# Shaping a minibinder against a cyanobacterial nucleotidyltransferase

The target, a nucleotidyltransferase from Cyanobacteriota or possibly one domain of it: MSSRTWKLRVRDILIAIESIRQRTSGLTYEAFSKNETLVDSILYKYVVIGEAARQIPEEIQKLAPDVPWRLMNDIRNVIAHEYFQVRLDIVWQGIHEELPLLVEPLQHLLESEAED

The starting minibinder, 76 residues long: MSKIVKRFLLFVLALVLSVINPDVSDKLYEIAEELVDMDVDEMIERLEEFAKENGADPIFKEYLDYFKEMKRERRR

Folding the sequences together gives this model.
Amino acid sequence: MSSRTWKLRVRDILIAIESIRQRTSGLTYEAFSKNETLVDSILYKYVVIGEAARQIPEEIQKLAPDVPWRLMNDIRNVIAHEYFQVRLDIVWQGIHEELPLLVEPLQHLLESEAED
Amino acid sequence: MSKIVKRFLLFVLALVLSVINPDVSDKLYEIAEELVDMDVDEMIERLEEFAKENGADPIFKEYLDYFKEMKRERRR
């Protein structure tokens, strides 16, 4: 039960990252930044990622110390509180530089045997 | 300290700066690759200096304090 719950949250993060990649694939920053619906959907995915990370228990987080759990929630907080002020070029950088770095360590975490 | 954690720290700092002083955010990106390659102590000192030079001390303090706490809690 509890292992199923945290694994769902990790999968939520991975799904959100893949969705961001698919929705921005082949776009320029200009095309991205001028598409208000796309921008809103991407900002929402950042919020989903941070909230899911916050919900994962500390004992599970310790199994993947290379994942910046607290900072993922900090990103959510900045975007949620400063939604209209956040620079989209920095959001764009995160799509291509930072978010992809989470995939491998999170996949390894799902493969781990935690509490059976 | 993993390179992933360092990159996310810089990403968070850039996001916060982008709201308050976007020119300072651009300056942070200019040195970001150098910062990621530093050891943790050196990176913290350089970021403290950067924050002081650019009037970002109060904002950076919370994130740098978190980074310092992560460093202390790491079992060696």

The site combined nonpolar target residues, including P68, L71, I75, I90, L101 and L102, with charged ones such as R70, D74, R87, E97 and E98. The binder laid helix 1 across it, with helices 2 and 4 adding contacts. Every structure and binding effect described here was computed, not measured.

Each variant was made from the baseline, the best design up to that point, and its changes were carried forward only if it outperformed that design.

## Helix 1 and the target surface from P68 to I90

The first variant was L9Y+S25G+D26N. Binder L9 grazed target L71, S25 grazed target R87 and I90, and D26 formed a salt bridge with R87 while lying near the target's like-charged D89. Computed binding held steady. N26 hydrogen-bonded to R87, G25 lost contact and Y9 remained peripheral. Removing the charge may have traded away an attraction and a repulsion together.

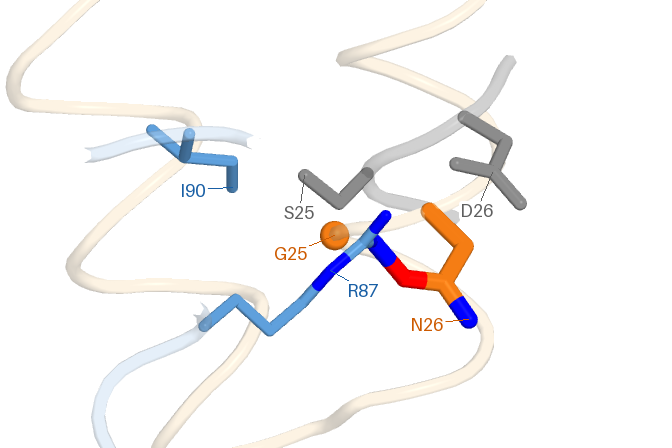
D26N and S25G beside target R87 and I90, with old side chains in gray, new ones in orange and target residues in blue. Each close-up shows one of several predicted models, with close polar atoms joined by dashes; some don't hold up in repeat predictions, and the text doesn't count them.

I4K+V16L+S18T altered helix 1, where I4 rested against target P68 and L101, V16 brushed target V78 and S18 met target R87. The predicted loss was large, and the binder could no longer be placed with confidence. Putting lysine against a nonpolar patch was a plausible cause, though the other changes could not be excluded.

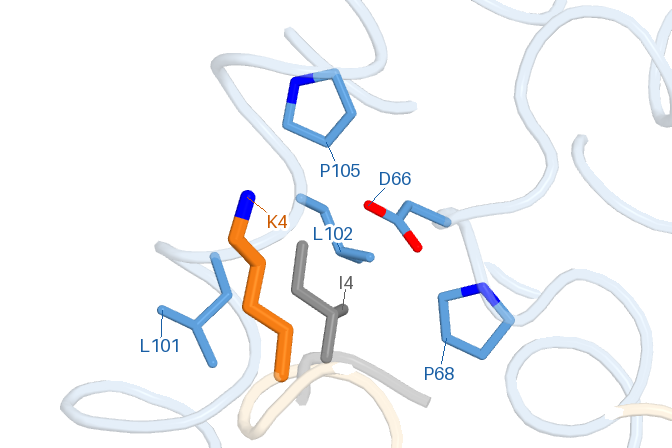
I4K near target P68, L101 and L102.

In S2E+F8T+P22Y, binder S2 had touched target D66, and P22 had made a backbone hydrogen bond to target R87. F8 had sat among target P68, L71, I75, E98 and L102. Computed binding went down sharply. T8 reached only P68 and L71, E2 made no lasting contact, and Y22 leaned on R87 without the hydrogen bond. A small polar threonine probably left much of the ring's space unfilled.

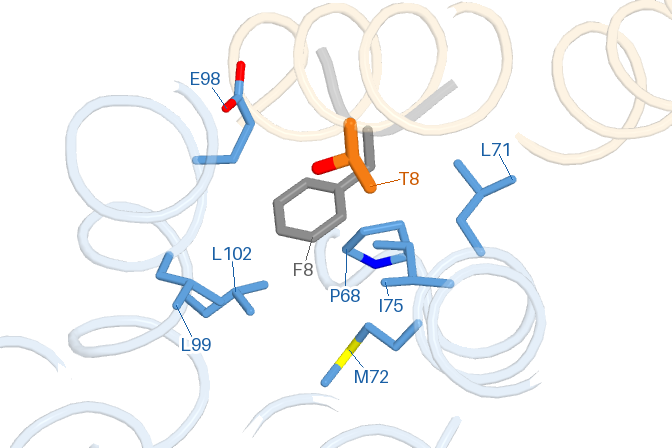
F8T among target P68, L71, I75, E98 and L102.

A14S+L15K+Y66F changed binder A14, which touched target I90; L15, which lay against target I75 and I90; and Y66 in helix 4, which met target R70 and L71. By the model, this variant was far less likely to bind. No reliable bound arrangement emerged. The cost of burying lysine's charge against isoleucines offered the simplest explanation.

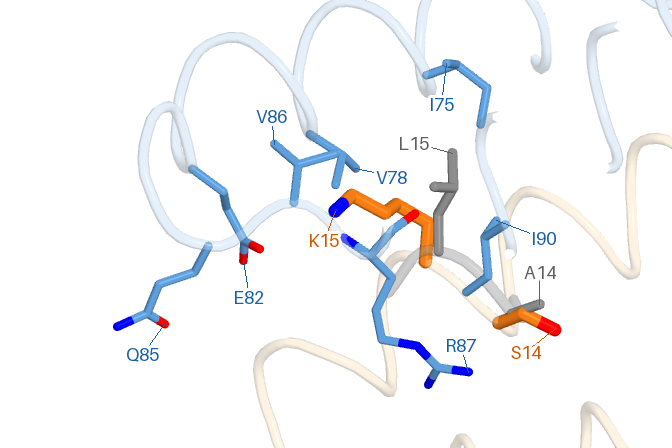
L15K and A14S with target I75, V78, R87 and I90.

V12I+L15E+V19I altered that leucine again, along with V12, which contacted target L71, D74 and I75, and V19, which contacted target E82 and Q85. The modelled interface deteriorated greatly. E15 hydrogen-bonded to the backbone of target R87 and still touched I90, but left I75. I12 lost L71, while I19 kept its partners. Together with the lysine variant, this suggested that position 15 tolerated neither charge.

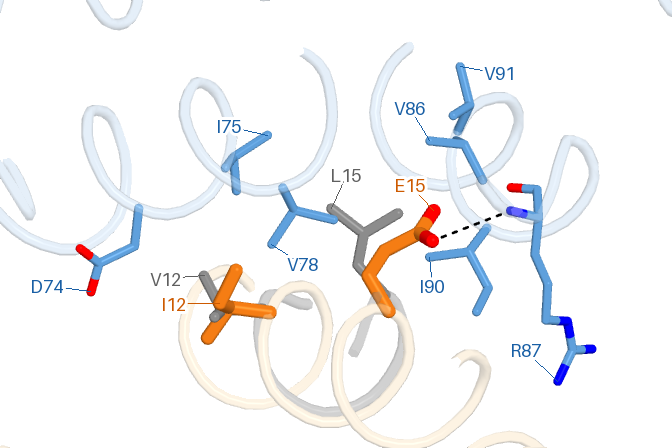
L15E and V12I with target D74, I75, R87 and I90.

F8Y+S18G+E62L added a hydroxyl to the binder ring beside target I75 and L102, removed the serine side chain at target R87, and replaced the helix 4 glutamate paired with target R70. There was no clear predicted gain or loss. Y8 retained the ring's contacts and hydrogen-bonded to the backbone of target E98 and L99. G18 made only faint contact, and the salt bridge disappeared. The pocket appeared to accept either aromatic ring, although gains and losses may have cancelled.

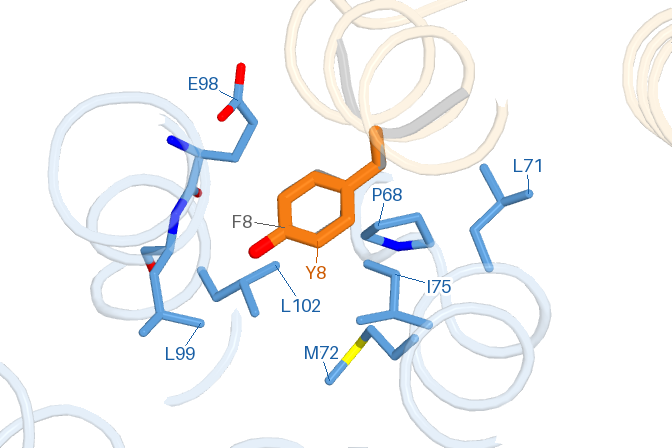
F8Y among target L71, I75, E98, L99 and L102.

## Helices 1 and 2 along target I90 to E98

F11L+A32Y replaced a helix 1 phenylalanine that contacted target Y46, I75, I90, G94 and E98, and a helix 2 alanine with no stable partner. Computed binding went up, and this variant became the baseline. L11 kept I75, G94 and E98, while Y32 lay against target Q93 and hydrogen-bonded to it and to E98. Binder F8 also reached target M72. The smaller leucine may have let helix 1 settle while tyrosine extended the interface, but neither change was tested alone.

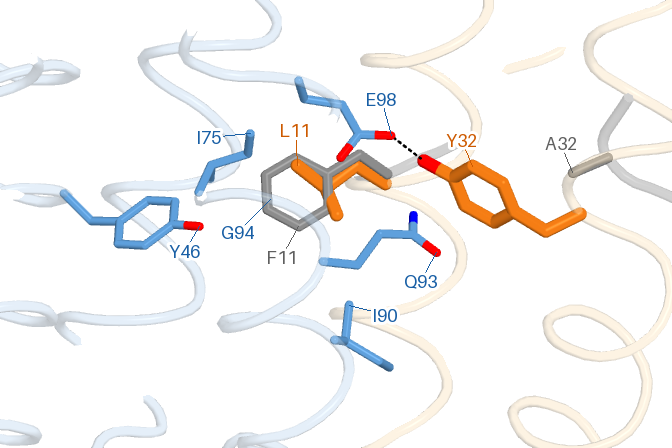
F11L and A32Y with target Y46, I75, Q93, G94 and E98.

Next came L15F+Y29G. Binder L15 lay against target I75 and I90, while Y29 in helix 2 touched target I90 and Q93 and hydrogen-bonded to Q93 and the D89 backbone. Predicted binding stayed about level. F15 spread onto target V78, V86 and V91 as well, whereas G29 lost the tyrosine's contacts. Extra nonpolar burial at position 15 may have offset that loss.

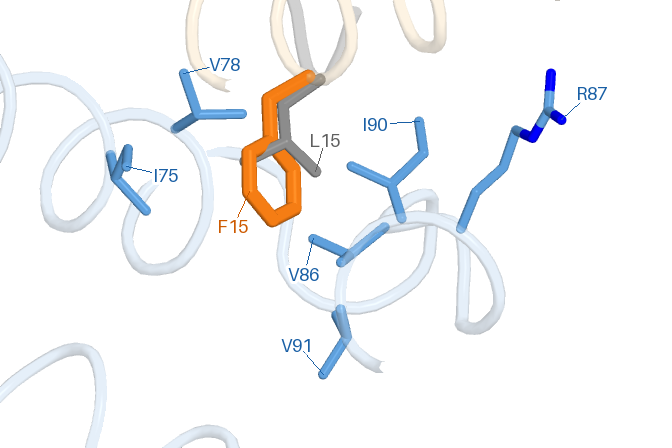
L15F among target I75, V78, V86, I90 and V91.

V12L+Y32R+Y66H involved all the contacting helices. V12 had met target L71, D74 and I75, Y32 had bonded to target Q93 and E98, and Y66 had rested on target R70 and L71. The model rated this variant about as likely to bind as the baseline. L12 and H66 both lost L71, and R32 only skimmed Q93. New contacts, including binder L9 with L71, may have compensated.

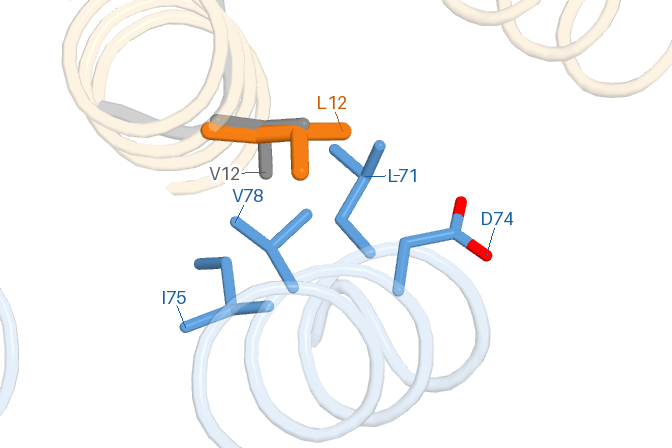
V12L beside target L71, D74, I75 and V78.

R7E+L9F reversed the charge of binder R7, which lay against target E97 and E98 and formed a salt bridge with the latter. It also enlarged L9, at the edge of target L71. The result was a predicted loss. E7 now placed a negative charge beside E98, while F9 still only grazed L71. Repulsion in place of attraction was the likelier cause.

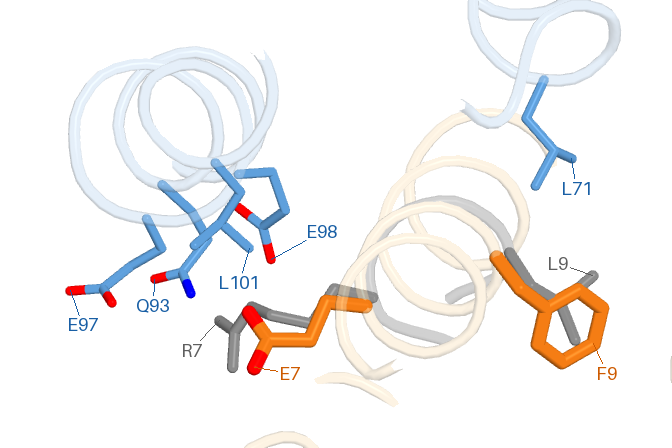
R7E and L9F with target L71, E97 and E98.

R7Y+S18F+Y29Q replaced the same salt-bridging arginine, the serine against target R87, and the tyrosine at target D89, I90 and Q93. Computed binding fell steeply. Y7 touched target E97, E98 and L101 but could not pair charges. F18 met target Q85 and R87, and Q29 kept only a hydrogen bond to Q93, which binder Y32 stopped bonding to. Losing the positive charge probably contributed, and bulk at position 18 may have too.

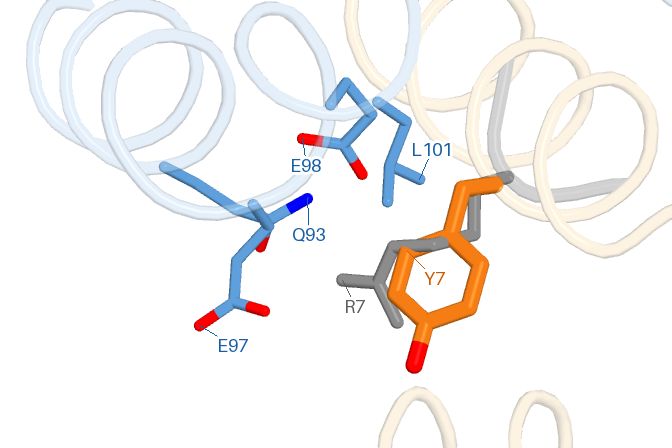
R7Y near target Q93, E97, E98 and L101.

## The rim at target Q93, D66 and E82

S25A+Y32M+R74A changed a binder serine in faint contact with target R87 and I90, the tyrosine bonded to target Q93 and E98, and a helix 4 arginine paired with target D66. Predicted binding was essentially unchanged. A25 and M32 made only glancing contacts, and A74 had no steady partner. Neither the Y32 hydrogen bonds nor this salt bridge seemed essential, perhaps because water could satisfy the same groups.

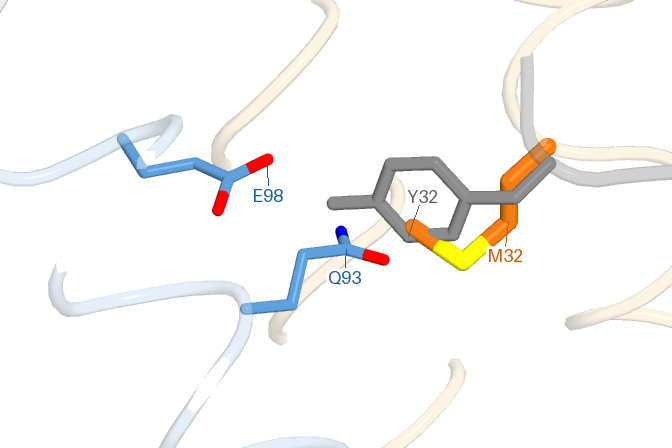
Y32M beside target Q93 and E98.

In V5L+V19T, binder V5 had lightly touched target D66, P68 and L71, and V19 had leaned on target E82. Computed binding hardly moved. L5 sat more fully against D66 and P68, and T19 retained E82. Threonine's similarity in shape to valine probably preserved that contact, while the added packing at position 5 brought no evident benefit.

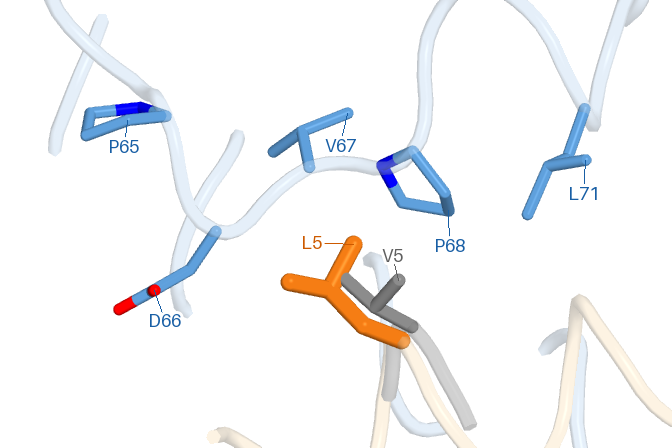
V5L near target D66, P68 and L71.

A14G+V19L+R74Y altered the binder's alanine against target I90, its valine against target E82 and its arginine paired with target D66. The modelled interface was about as good as before. L19 added target Q85, while G14 and Y74 scarcely reached their partners. These positions appeared to leave some freedom in side-chain choice.

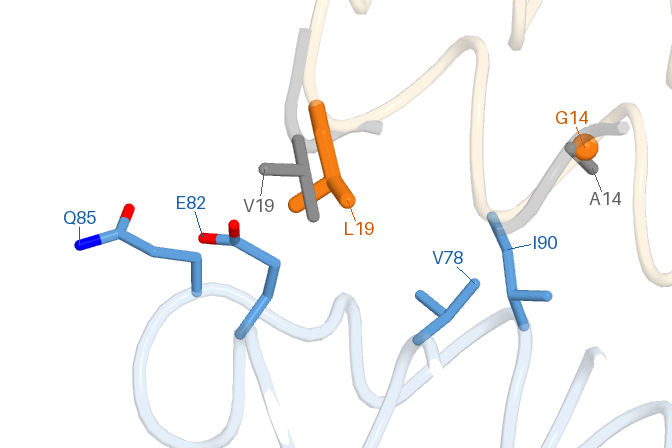
V19L and A14G with target V78, E82, Q85 and I90.

## Target L71, I75 and the surrounding surface

V12L+Y29M+K71A changed binder V12, on target L71, D74 and I75; Y29, at target D89, I90 and Q93; and K71, a helix 4 residue with no regular target partner. This produced a predicted gain, and all three changes entered the baseline. L12 contacted D74 and I75, M29 rested on I90, and A71 stayed off the target. Binder P22 regained a backbone hydrogen bond to target R87. Flexible, nonpolar methionine may have suited I90, but the contacts did not clearly explain the gain, and V12L had earlier appeared in a neutral variant.

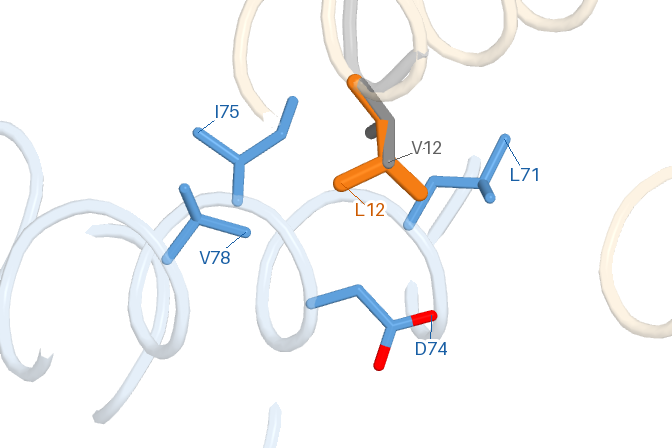
V12L with target L71, D74, I75 and V78.

F8V+D26E shrank the binder ring now surrounded by target P68, L71, M72, I75, E98, L99 and L102, and lengthened the aspartate paired with target R87. The model found this variant less likely to bind. V8 held only P68, L71 and E98, and E26 lost the salt bridge. Since the D26N variant had lost that bridge without penalty, an underfilled pocket was the more probable cause, echoing F8T.

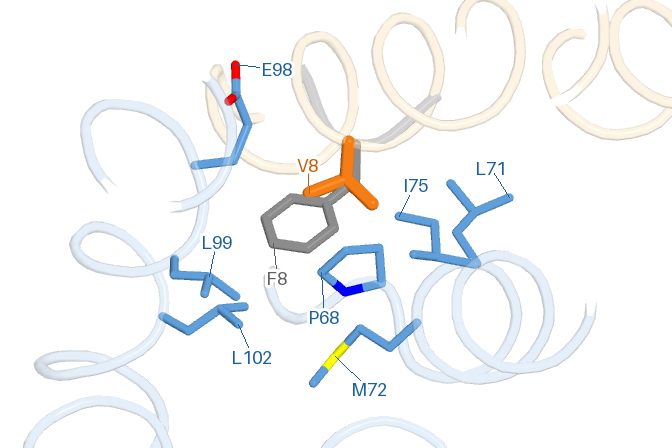
F8V among target P68, L71, M72, I75 and L102.

Before R7I+V16N+Y32N, binder R7 formed salt bridges with target E97 and E98, V16 brushed target V78, and Y32 bonded to target Q93 and E98. A large predicted loss followed. I7 merely touched E98, and both asparagines made marginal contact. Removing R7 had again accompanied a loss, although asparagine's poor fit to helices may also have mattered.

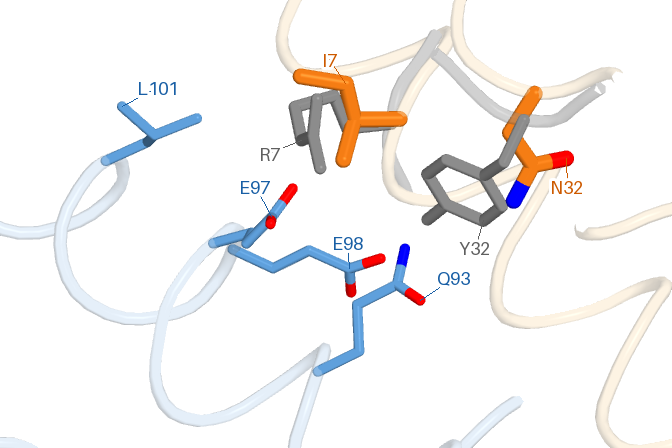
R7I and Y32N with target Q93, E97, E98 and L101.

I4V+L9F+R76Q trimmed the binder isoleucine on target P68 and L101, enlarged the leucine grazing target L71, and replaced the terminal arginine, which had no steady partner. The modelled interface improved, making this the baseline. V4 kept its contacts, F9 now lay against L71, and Q76 remained free. Binder Y66 gained hydrogen bonds to target R70 and D74, while binder E62 lost R70 and Y63 lost its packing on D74. Closer packing at L71 and rearranged helix 4 contacts may have helped, though no single change could be credited.

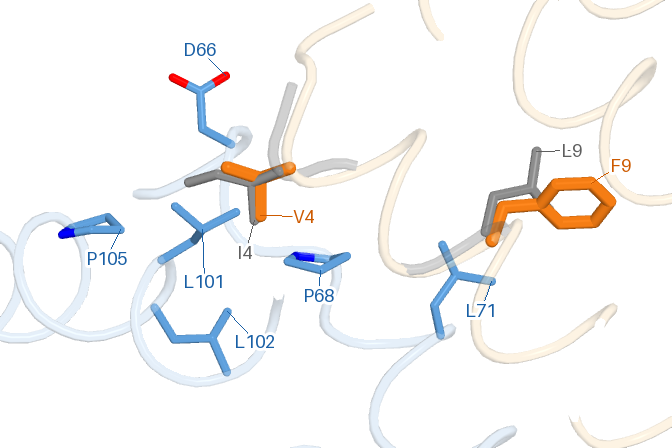
I4V and L9F with target P68, L71, L101 and L102.

## The whole interface

The best design combined F11L+A32Y, V12L+Y29M+K71A and I4V+L9F+R76Q. Its interface was confidently modelled, and its computed binding was far better than that of the start.

Its sequence: MSKVVKRFFLLLLALVLSVINPDVSDKLMEIYEELVDMDVDEMIERLEEFAKENGADPIFKEYLDYFKEMARERRQ

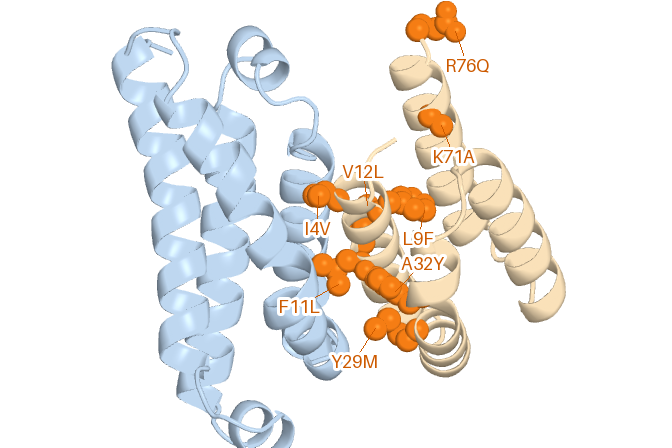
The final complex, with the target in pale blue, the binder in pale orange and side chains that differ from the start as orange spheres.

The predictions favored a nonpolar face on binder helix 1 as the core of the interface. They preferred an aromatic ring at position 8, in the pocket lined by target L71, I75 and L102, and leucine or phenylalanine at position 15, against target I75 and I90. Valine or isoleucine at position 4, phenylalanine at 9 and leucines at 11 and 12 completed that face. Beside it, they favored arginine at position 7, opposite target E97 and E98.

The flanks were more permissive. Binder M29 and Y32 covered target I90 and Q93, and binder Y66 engaged target R70, L71 and D74, yet each of these positions took other side chains in neutral variants. Salt bridges from binder positions 26, 62 and 74 appeared dispensable.

Because changes always came in groups, these preferences remained inferences. The predictions argued most consistently against a small residue at binder position 8, a charge at 15 and removal of R7, and more tentatively against lysine at 4 or replacement of V16.